# Side-chain changes in a minibinder against an RCK N-terminal domain-containing protein

The target is an RCK N-terminal domain-containing protein from Candidatus Nanohaloarchaea.

Target sequence: MFETVAIGFATTTLIAHLVEDREQYIFDKIFSQYDLDSEKSYVPNDIENHVILAGYDWKTKDLEKVVDNDVIVADYSLERIQDAEEKDLPHVLADLHSDEAWEKLEVEKASVIVSAIDDSKLVHKIEGLDVEAEKIVLTSDSDEVRDELREMLSEALK

Starting minibinder: SNPEEKKKRREELVEFIKEEIPEYEALLKIVEKMNTPESAEQRKQIKEVIKRLKAHLKDVEKALQ

Folding the sequences together gives this model.
Amino acid sequence: MFETVAIGFATTTLIAHLVEDREQYIFDKIFSQYDLDSEKSYVPNDIENHVILAGYDWKTKDLEKVVDNDVIVADYSLERIQDAEEKDLPHVLADLHSDEAWEKLEVEKASVIVSAIDDSKLVHKIEGLDVEAEKIVLTSDSDEVRDELREMLSEALK
Amino acid sequence: SNPEEKKKRREELVEFIKEEIPEYEALLKIVEKMNTPESAEQRKQIKEVIKRLKAHLKDVEKALQ
């Protein structure tokens, strides 16, 4: 038992390290391809006190309709960015694991960050951002998630 | 920058992602056979990477249509 657990832990630690190194390489490569599509992003000059929608999927779509603040959508899906563009919303095509993505979003000037993305590394990154914006992070897939996000967002903007 | 270069780079990215997904799926199967407390978090992390790769693949393939 103890010997088996010790061997398993060492192997698991090595596997986690390999996953992390390979993920970084993949992320860097994918992100460099998004630089070729930099024209697919639009952020107005002087935007501030805005709401950042981190991910523009079924959980977060239409949240822009319940606030008076400017809204920026961030997503790595061209399709979801096109959805935001069709609604005349500011948008950034990027992978939010990147620090550069948050700089493009003008996160230092934002009032609220809303994320419903179920990715533990992204949740950790958002919660660790040293910014004044309130962070609403809800990774539930329940049917109530949209109403919960709407309520939390309304409370944050009071 | 030019349309032909963007298309070529997207095609290369599609092939790159298509090669990486099976590698992560194989790694997931290995970790699923482990019965350690750490392996539960590792399974979640690997699943998140696979999900992200598949999402990127779908989007890049759509951009090529």
């Amino acid at each position: 038992m103890f010997e088996t657990v010790a061997i398993g832990f060492a192997t698991t630690t090595l596997i986690a390290h390999l996953v992390e190194d390979r993920e970084q390489y993949i992320f860097d490569k994918i992100f460099s391809q998004y630089d070729l599509d930099s024209e697919k992003s639009y952020v107005p000059n002087d935007i501030e006190n805005h709401v950042i929608l981190a991910g523009y999927d079924w959980k977060t779509k239409d949240l822009e309709k319940v606030v008076d603040n400017d809204v920026i959508v961030a997503d790595y899906s061209l399709e979801r960015i096109q959805d935001a563009e069709e609604k005349d919303l500011p948008h950034v095509l990027a992978d939010l694991h990147s620090d550069e993505a948050w700089e493009k979003l003008e996160v230092e000037k934002a009032s609220v960050i809303v994320s419903a993305i179920d990715d533990s590394k992204l949740v950790h990154k958002i919660e660790g951002l040293d910014v004044e914006a309130e962070k609403i992070v809800l990774t539930s897939d329940s049917d109530e998630v949209r109403d919960e996000l709407r309520e939390m967002l309304s409370e944050a903007l009071k | 920058s030019n349309p032909e270069e963007k298309k070529k780079r997207r095609e290369e990215l599609v092939e790159f992602i298509k090669e990486e997904i099976p590698e992560y799926e194989a790694l997931l199967k290995i970790v699923e056979k482990m019965n350690t407390p750490e392996s539960a978090e590792q399974r979640k992390q690997i699943k998140e990477v696979i999900k992200r790769l598949k999402a990127h693949l779908k989007d890049v393939e759509k951009a090529l249509q």

All structures and statements about binding here come from computed predictions, not from measurements.

## 1. R9E/F16L/R52Y

R9E/F16L/R52Y ranks far worse than the starting design, which remains the parent sequence. In the parent, binder Arg9 and Phe16, on the first helix, rest against target Leu36 and Tyr25/Ile26/Lys29, respectively. Arg52, on the second helix, forms salt bridges with target Glu23 and Asp95. Losing that charge pairing may matter, but the candidate cannot be placed reliably enough to separate the causes.

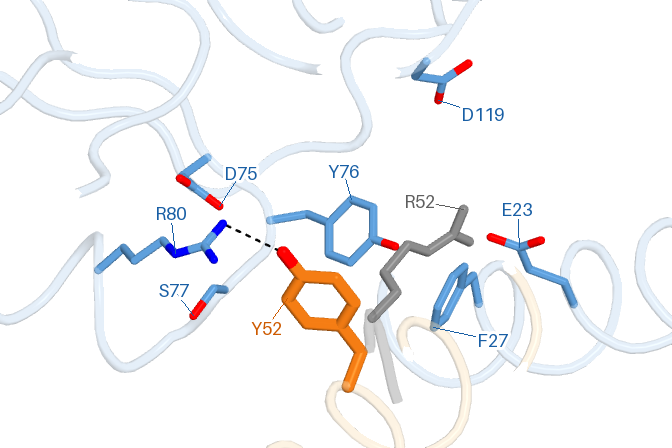
R52Y near target Glu23, Phe27 and Tyr76, with the old side chain gray, the new one orange and target residues blue. The close-ups each come from a single predicted structure, whose polar contacts are dashed; the discussion ignores those that don't recur across predictions.

## 2. R9S/F16L

With R9S/F16L the ranking is essentially unchanged, and the parent sequence stays. Binder Ser9 trades contact with target Leu36 for a hydrogen bond to Gln33, while Leu16 covers the same residues as phenylalanine. Leucine thus appears tolerated, pointing to R52Y or R9E as the previous candidate's problem.

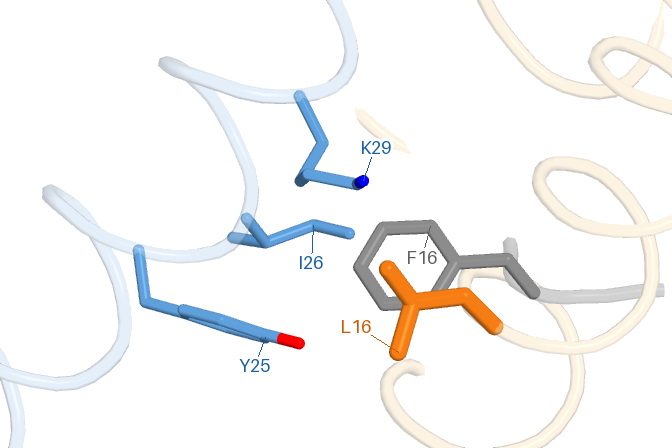
F16L beside target Tyr25, Ile26 and Lys29.

## 3. R52V/K58P

R52V/K58P is predicted to bind much more weakly and yields no dependable model of the complex. Valine lacks the reach and charge with which binder Arg52 engages target Glu23, Asp95 and His97. Lys58 only grazes target Glu79, but proline there could disrupt the binder's second helix.

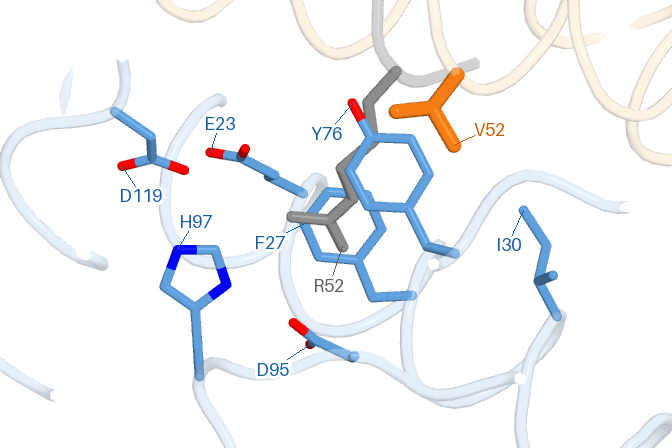
R52V with target Glu23, Phe27, Asp95 and His97.

## 4. L13F/F16I

The L13F/F16I candidate ranks far below the parent sequence. Binder Leu13 ordinarily lies against target Ile30 and Gln33, next to the patch covered by binder Phe16. A bulkier residue at 13 and a β-branched one at 16 may fit this helical surface poorly, although the model is too uncertain to show it.

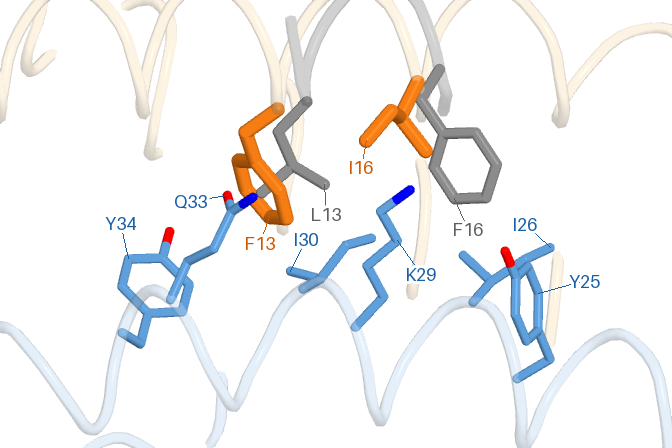
L13F/F16I facing target Ile26, Lys29, Ile30 and Gln33.

## 5. K6R/A55T/V60F

K6R/A55T/V60F ranks far better and becomes the parent sequence. Binder Val60 had no stable partner, whereas Phe60 reaches target Ile30, Gln33 and Tyr34. Thr55 keeps alanine's contact with target Tyr76 and adds Ser77. At position 6, a salt bridge to target Glu39 gives way to contact with Leu36. Wider coverage by the second helix plausibly explains the gain, though no change is tested alone.

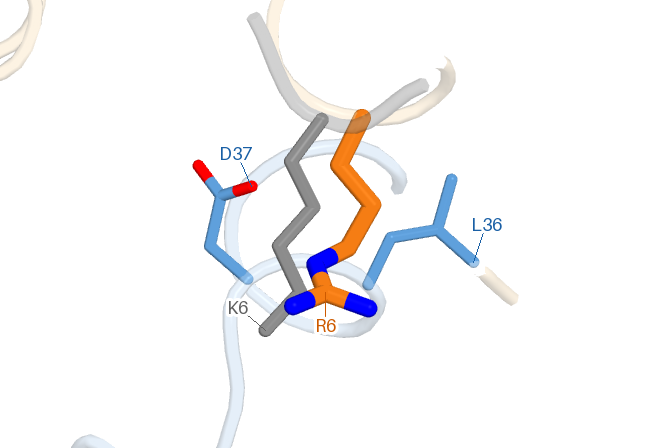
K6R near target Leu36 and Asp37, with the old binder laid onto the new pose.

## 6. S1D/T36N/E48N

S1D/T36N/E48N ranks about level with the parent sequence and is not retained. Binder loop positions 1 and 36 have little or no target contact either way. Asn48 replaces a like-charge approach to target Asp119 with a hydrogen bond, which looks favorable but brings no net gain in this combination.

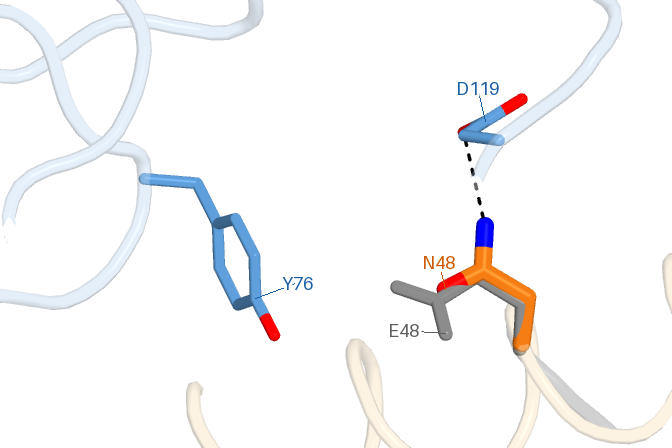
E48N beside target Tyr76 and Asp119.

## 7. R10Y/L13I

Tighter binding is predicted for R10Y/L13I, and both changes are carried forward. Binder Tyr10 hydrogen-bonds to target Asp37 in place of arginine's salt bridge, while binder Arg9 now pairs with Asp37 and bonds to Gln33. Ile13 keeps leucine's contacts with target Lys29, Ile30 and Gln33. The benefit may come from the rearranged polar contacts or from a subtly better aliphatic fit.

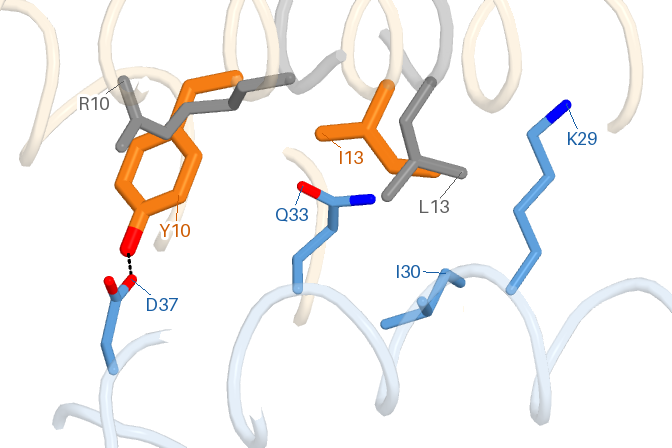
R10Y/L13I with target Lys29, Ile30, Gln33 and Asp37.

## 8. F16D/E38Q/R52Y

F16D/E38Q/R52Y ranks much worse, and its placement on the target is unreliable. Aspartate puts a charge where binder Phe16 covered target Tyr25, Ile26 and Lys29, and tyrosine again removes the charge of Arg52. Either seems more disruptive than the conservative change at binder position 38, beside target Thr12.

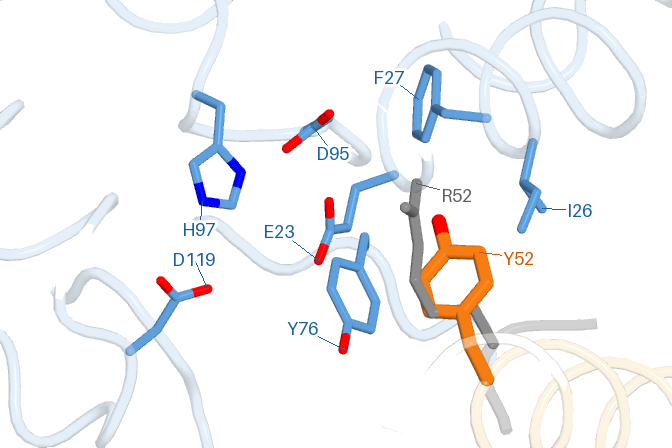
R52Y among target Glu23, Phe27, Tyr76, Asp95 and His97.

## 9. R9L/F16W/M34S

For R9L/F16W/M34S, predicted binding is far weaker. Binder Leu9 touches target Gln33 but cannot reproduce arginine's hydrogen bond or its salt bridge to Asp37. Trp16 leaves target Tyr25 and Ile26 for Lys29 and Gln33, suggesting that the larger ring does not fit the original site. In the binder's loop, Ser34 loses methionine's contact with target Ile15.

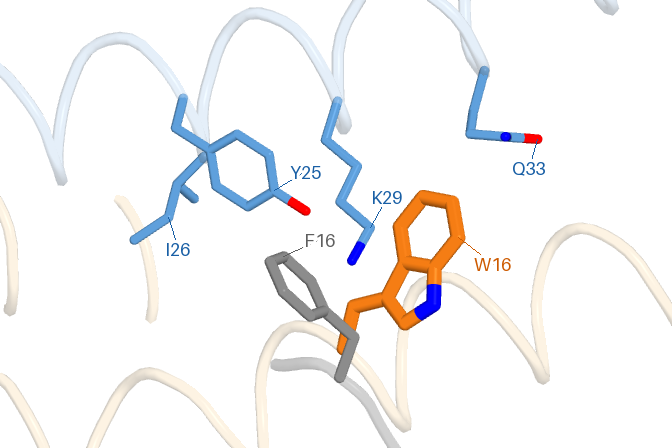
F16W alongside target Tyr25, Ile26, Lys29 and Gln33.

## 10. L27Y/Q45L/D59L

L27Y/Q45L/D59L falls far below the parent sequence in rank. Binder Asp59 accepted a hydrogen bond from the backbone of target Leu78; leucine cannot, and only brushes the surface. This may loosen the end of the second helix. Binder Tyr27 meets target Val19 instead of Ile15, and position 45 remains unengaged.

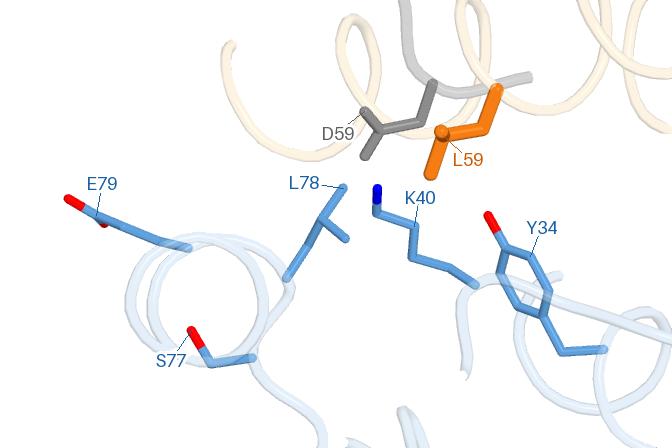
D59L near target Tyr34, Ser77, Leu78 and Glu79.

## 11. R6N/V49F

R6N/V49F is also predicted to bind much more weakly. Binder Asn6 gives up the salt bridge that arginine makes with target Glu39 in the parent sequence. Phe49 keeps valine's contacts with target Glu23 and Phe27 and adds Ile26, but binder Tyr24 loses its hydrogen bond to the backbone of target Glu23. The ring may crowd this region despite touching more of it.

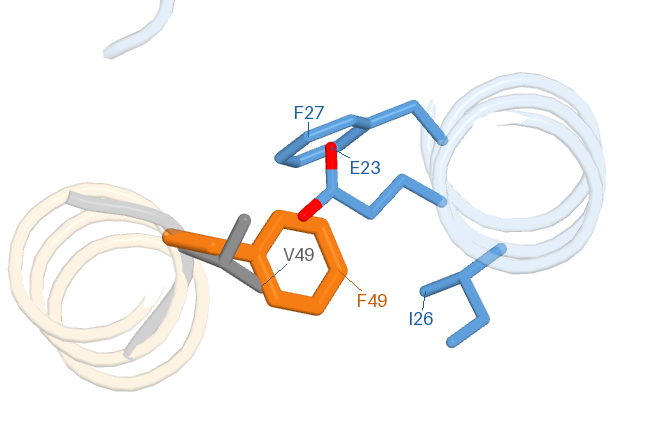
V49F against target Glu23, Ile26 and Phe27.

## 12. I17F/E38Y/S39Q

I17F/E38Y/S39Q ranks far worse. Binder Phe17 adds target Phe27 to its Ile30 contact, Tyr38 adds target Phe9 to Thr12, and position 39 stays unengaged. However, the binder shifts, and its Arg9 leaves target Gln33, Leu36 and Asp37 for Glu39. The added bulk may displace the binder instead of filling available space.

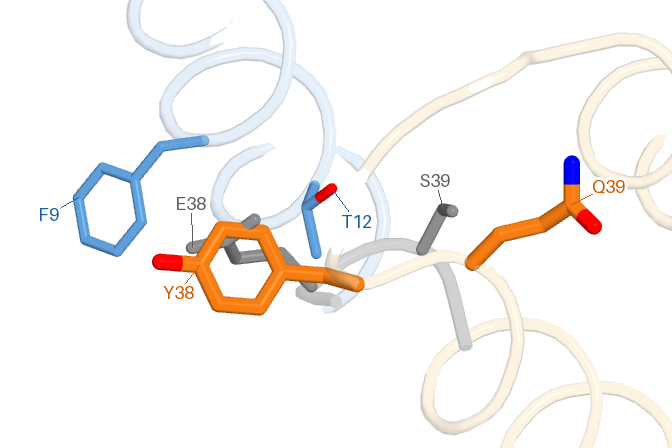
E38Y/S39Q near target Phe9 and Thr12, with the old binder laid onto the new pose.

## 13. V49L/R52L/K58A

A large loss of predicted affinity accompanies V49L/R52L/K58A. Binder Leu49 preserves valine's contacts, but Leu52 retains only target Phe27, losing the salt bridges to Glu23 and Asp95 and the hydrogen bond to His97. Ala58 drops a salt bridge to target Glu79. As with tyrosine and valine at 52, nonpolar surface seems a poor substitute for arginine's charge.

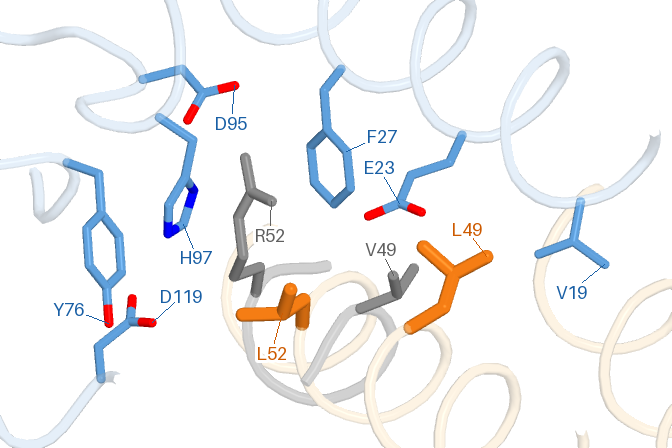
V49L/R52L with target Glu23, Phe27, Asp95 and His97.

## 14. S1W/Q42H/H56L

The S1W/Q42H/H56L candidate ranks much worse. Binder His56 sits among target Phe27, Ile30, Phe31, Tyr34 and Tyr76; leucine misses Phe31 and Tyr34, suggesting that a flat ring suits this aromatic site. Binder Trp1 takes up target Gln33, Leu36 and Asp37, just as Arg9 loses them. His42 keeps glutamine's bond to the backbone of target Thr12 and adds contacts, without rescuing the candidate.

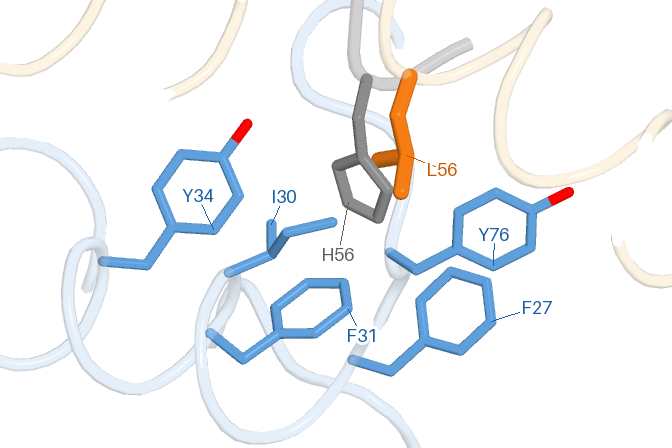
H56L among target Phe27, Ile30, Phe31, Tyr34 and Tyr76.

## 15. E20V/L27E/E38A

E20V/L27E/E38A ranks better and becomes the new parent sequence. Binder Val20 gives up a salt bridge to target Arg22 but stays against Ile26, a suitable nonpolar partner. Glu27 touches target Gly8 where leucine touched Ile15, and Ala38 releases target Thr12. Elsewhere, binder Tyr24 gains contact with target Arg22, and Gln45 engages target Ser120 and Lys121. The improvement may be indirect, since the changed residues' own contacts do not clearly explain it.

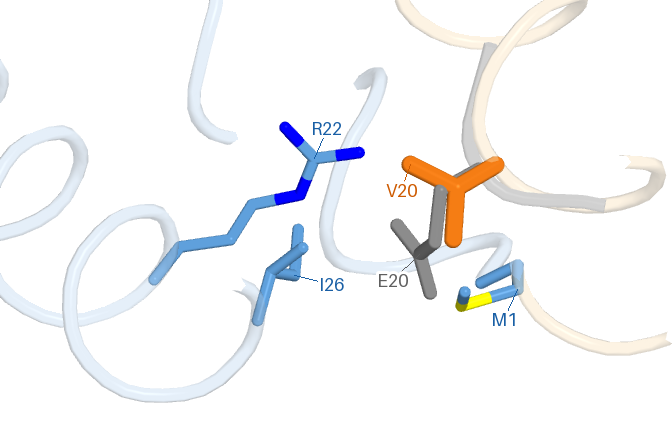
E20V beside target Met1, Arg22 and Ile26.

## 16. F16H/E23D/K51R

With F16H/E23D/K51R, binding is predicted to be far weaker. Binder His16 still touches target Ile26 and hydrogen-bonds to Lys29, Asp23 keeps the salt bridge to target Arg22, and Arg51 gains a bond to the backbone of target Asp118. These contacts do not explain the drop. Histidine may be too polar here, and binder Tyr24 and Val49 lose touch with target Ile26 and Phe27, respectively.

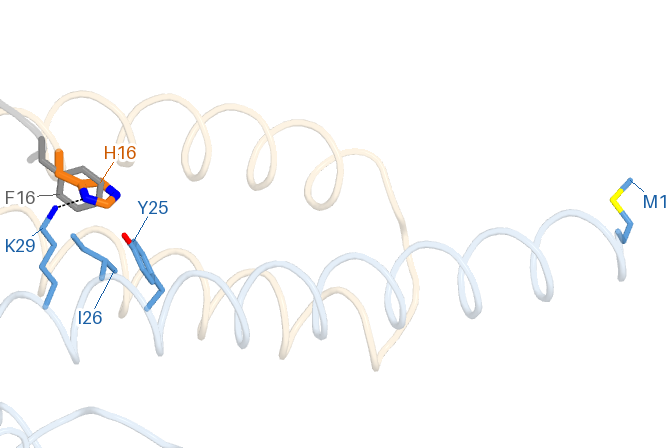
F16H near target Tyr25, Ile26 and Lys29.

## 17. I17D/E23D/F60W

I17D/E23D/F60W ranks far behind the parent sequence. Binder Asp17 places a carboxylate against hydrophobic target Ile30, probably at a desolvation cost. The shortened binder Asp23 this time loses target Arg22. Trp60 keeps phenylalanine's contacts with target Gln33 and Tyr34 and adds Lys40, but its own effect cannot be separated.

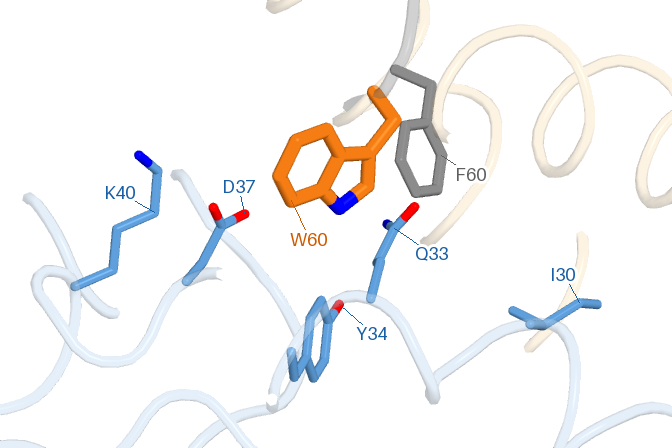
F60W beside target Gln33, Tyr34 and Lys40.

## 18. R6M/Y10V/K44R

R6M/Y10V/K44R ranks far worse, with no trustworthy binding arrangement. Methionine removes the charge pairing binder Arg6 with target Asp35, and valine shortens Tyr10, which lightly touches the same region. Arginine at binder position 44 could in principle preserve lysine's salt bridge to target Asp118, so the first helix is the likelier source of the loss.

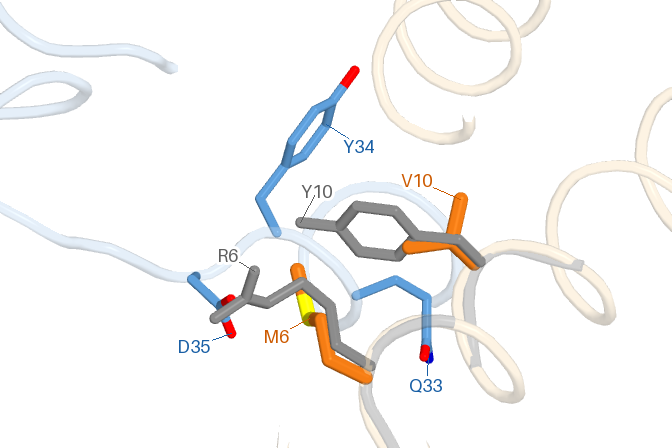
R6M/Y10V near target Gln33, Tyr34 and Asp35, with the variant laid onto the earlier design's pose.

## What the target asks of a binder

The best design is candidate 15, which carries K6R/R10Y/L13I/E20V/L27E/E38A/A55T/V60F. It ranks far better than the start, and its interface is modelled with confidence.

Final sequence: SNPEERKKRYEEIVEFIKEVIPEYEAELKIVEKMNTPASAEQRKQIKEVIKRLKTHLKDFEKALQ

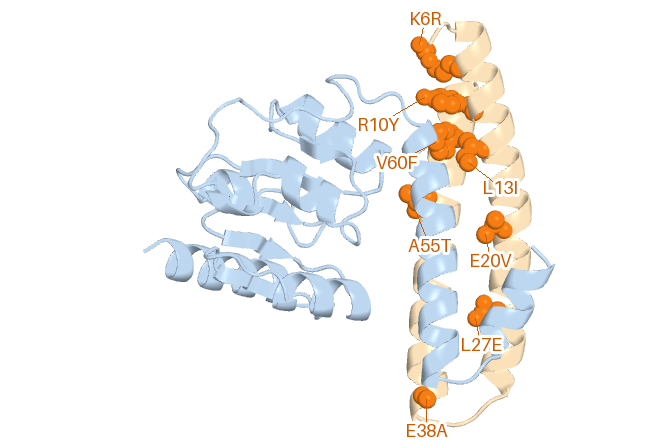
The whole final complex, with the target pale blue, the binder pale orange and side chains that differ from the start as orange spheres.

The predictions favor nonpolar side chains along the target helix bearing Ile26, Phe27 and Ile30: binder Ile13, Phe16 (or possibly leucine), Ile17, Val20 and Val49. They also favor rings at binder His56, within the target's aromatic cluster, and Phe60, against target Gln33 and Tyr34, with Thr55 covering target Tyr76 and Ser77.

Around this core, the target's acidic residues call for positive charge. Binder Arg52 has the strongest support: it pairs with target Asp95 and bonds to His97, and every candidate replacing it ranks far worse. Binder Arg6 and Arg9 meet target Asp35, Lys44 meets Asp118, and Lys58 meets Glu79. Binder Asp59 bonds to the backbone of target Leu78, and binder Glu23 pairs with target Arg22.

The predictions argue against removing the charge at binder positions 6 and 52, placing polar or charged residues at 16 or 17, introducing larger rings at 13, 16, 17 or 49, and putting proline in the second helix. Because every candidate combines changes, these preferences are inferences, but added contacts alone repeatedly fail to improve predicted binding.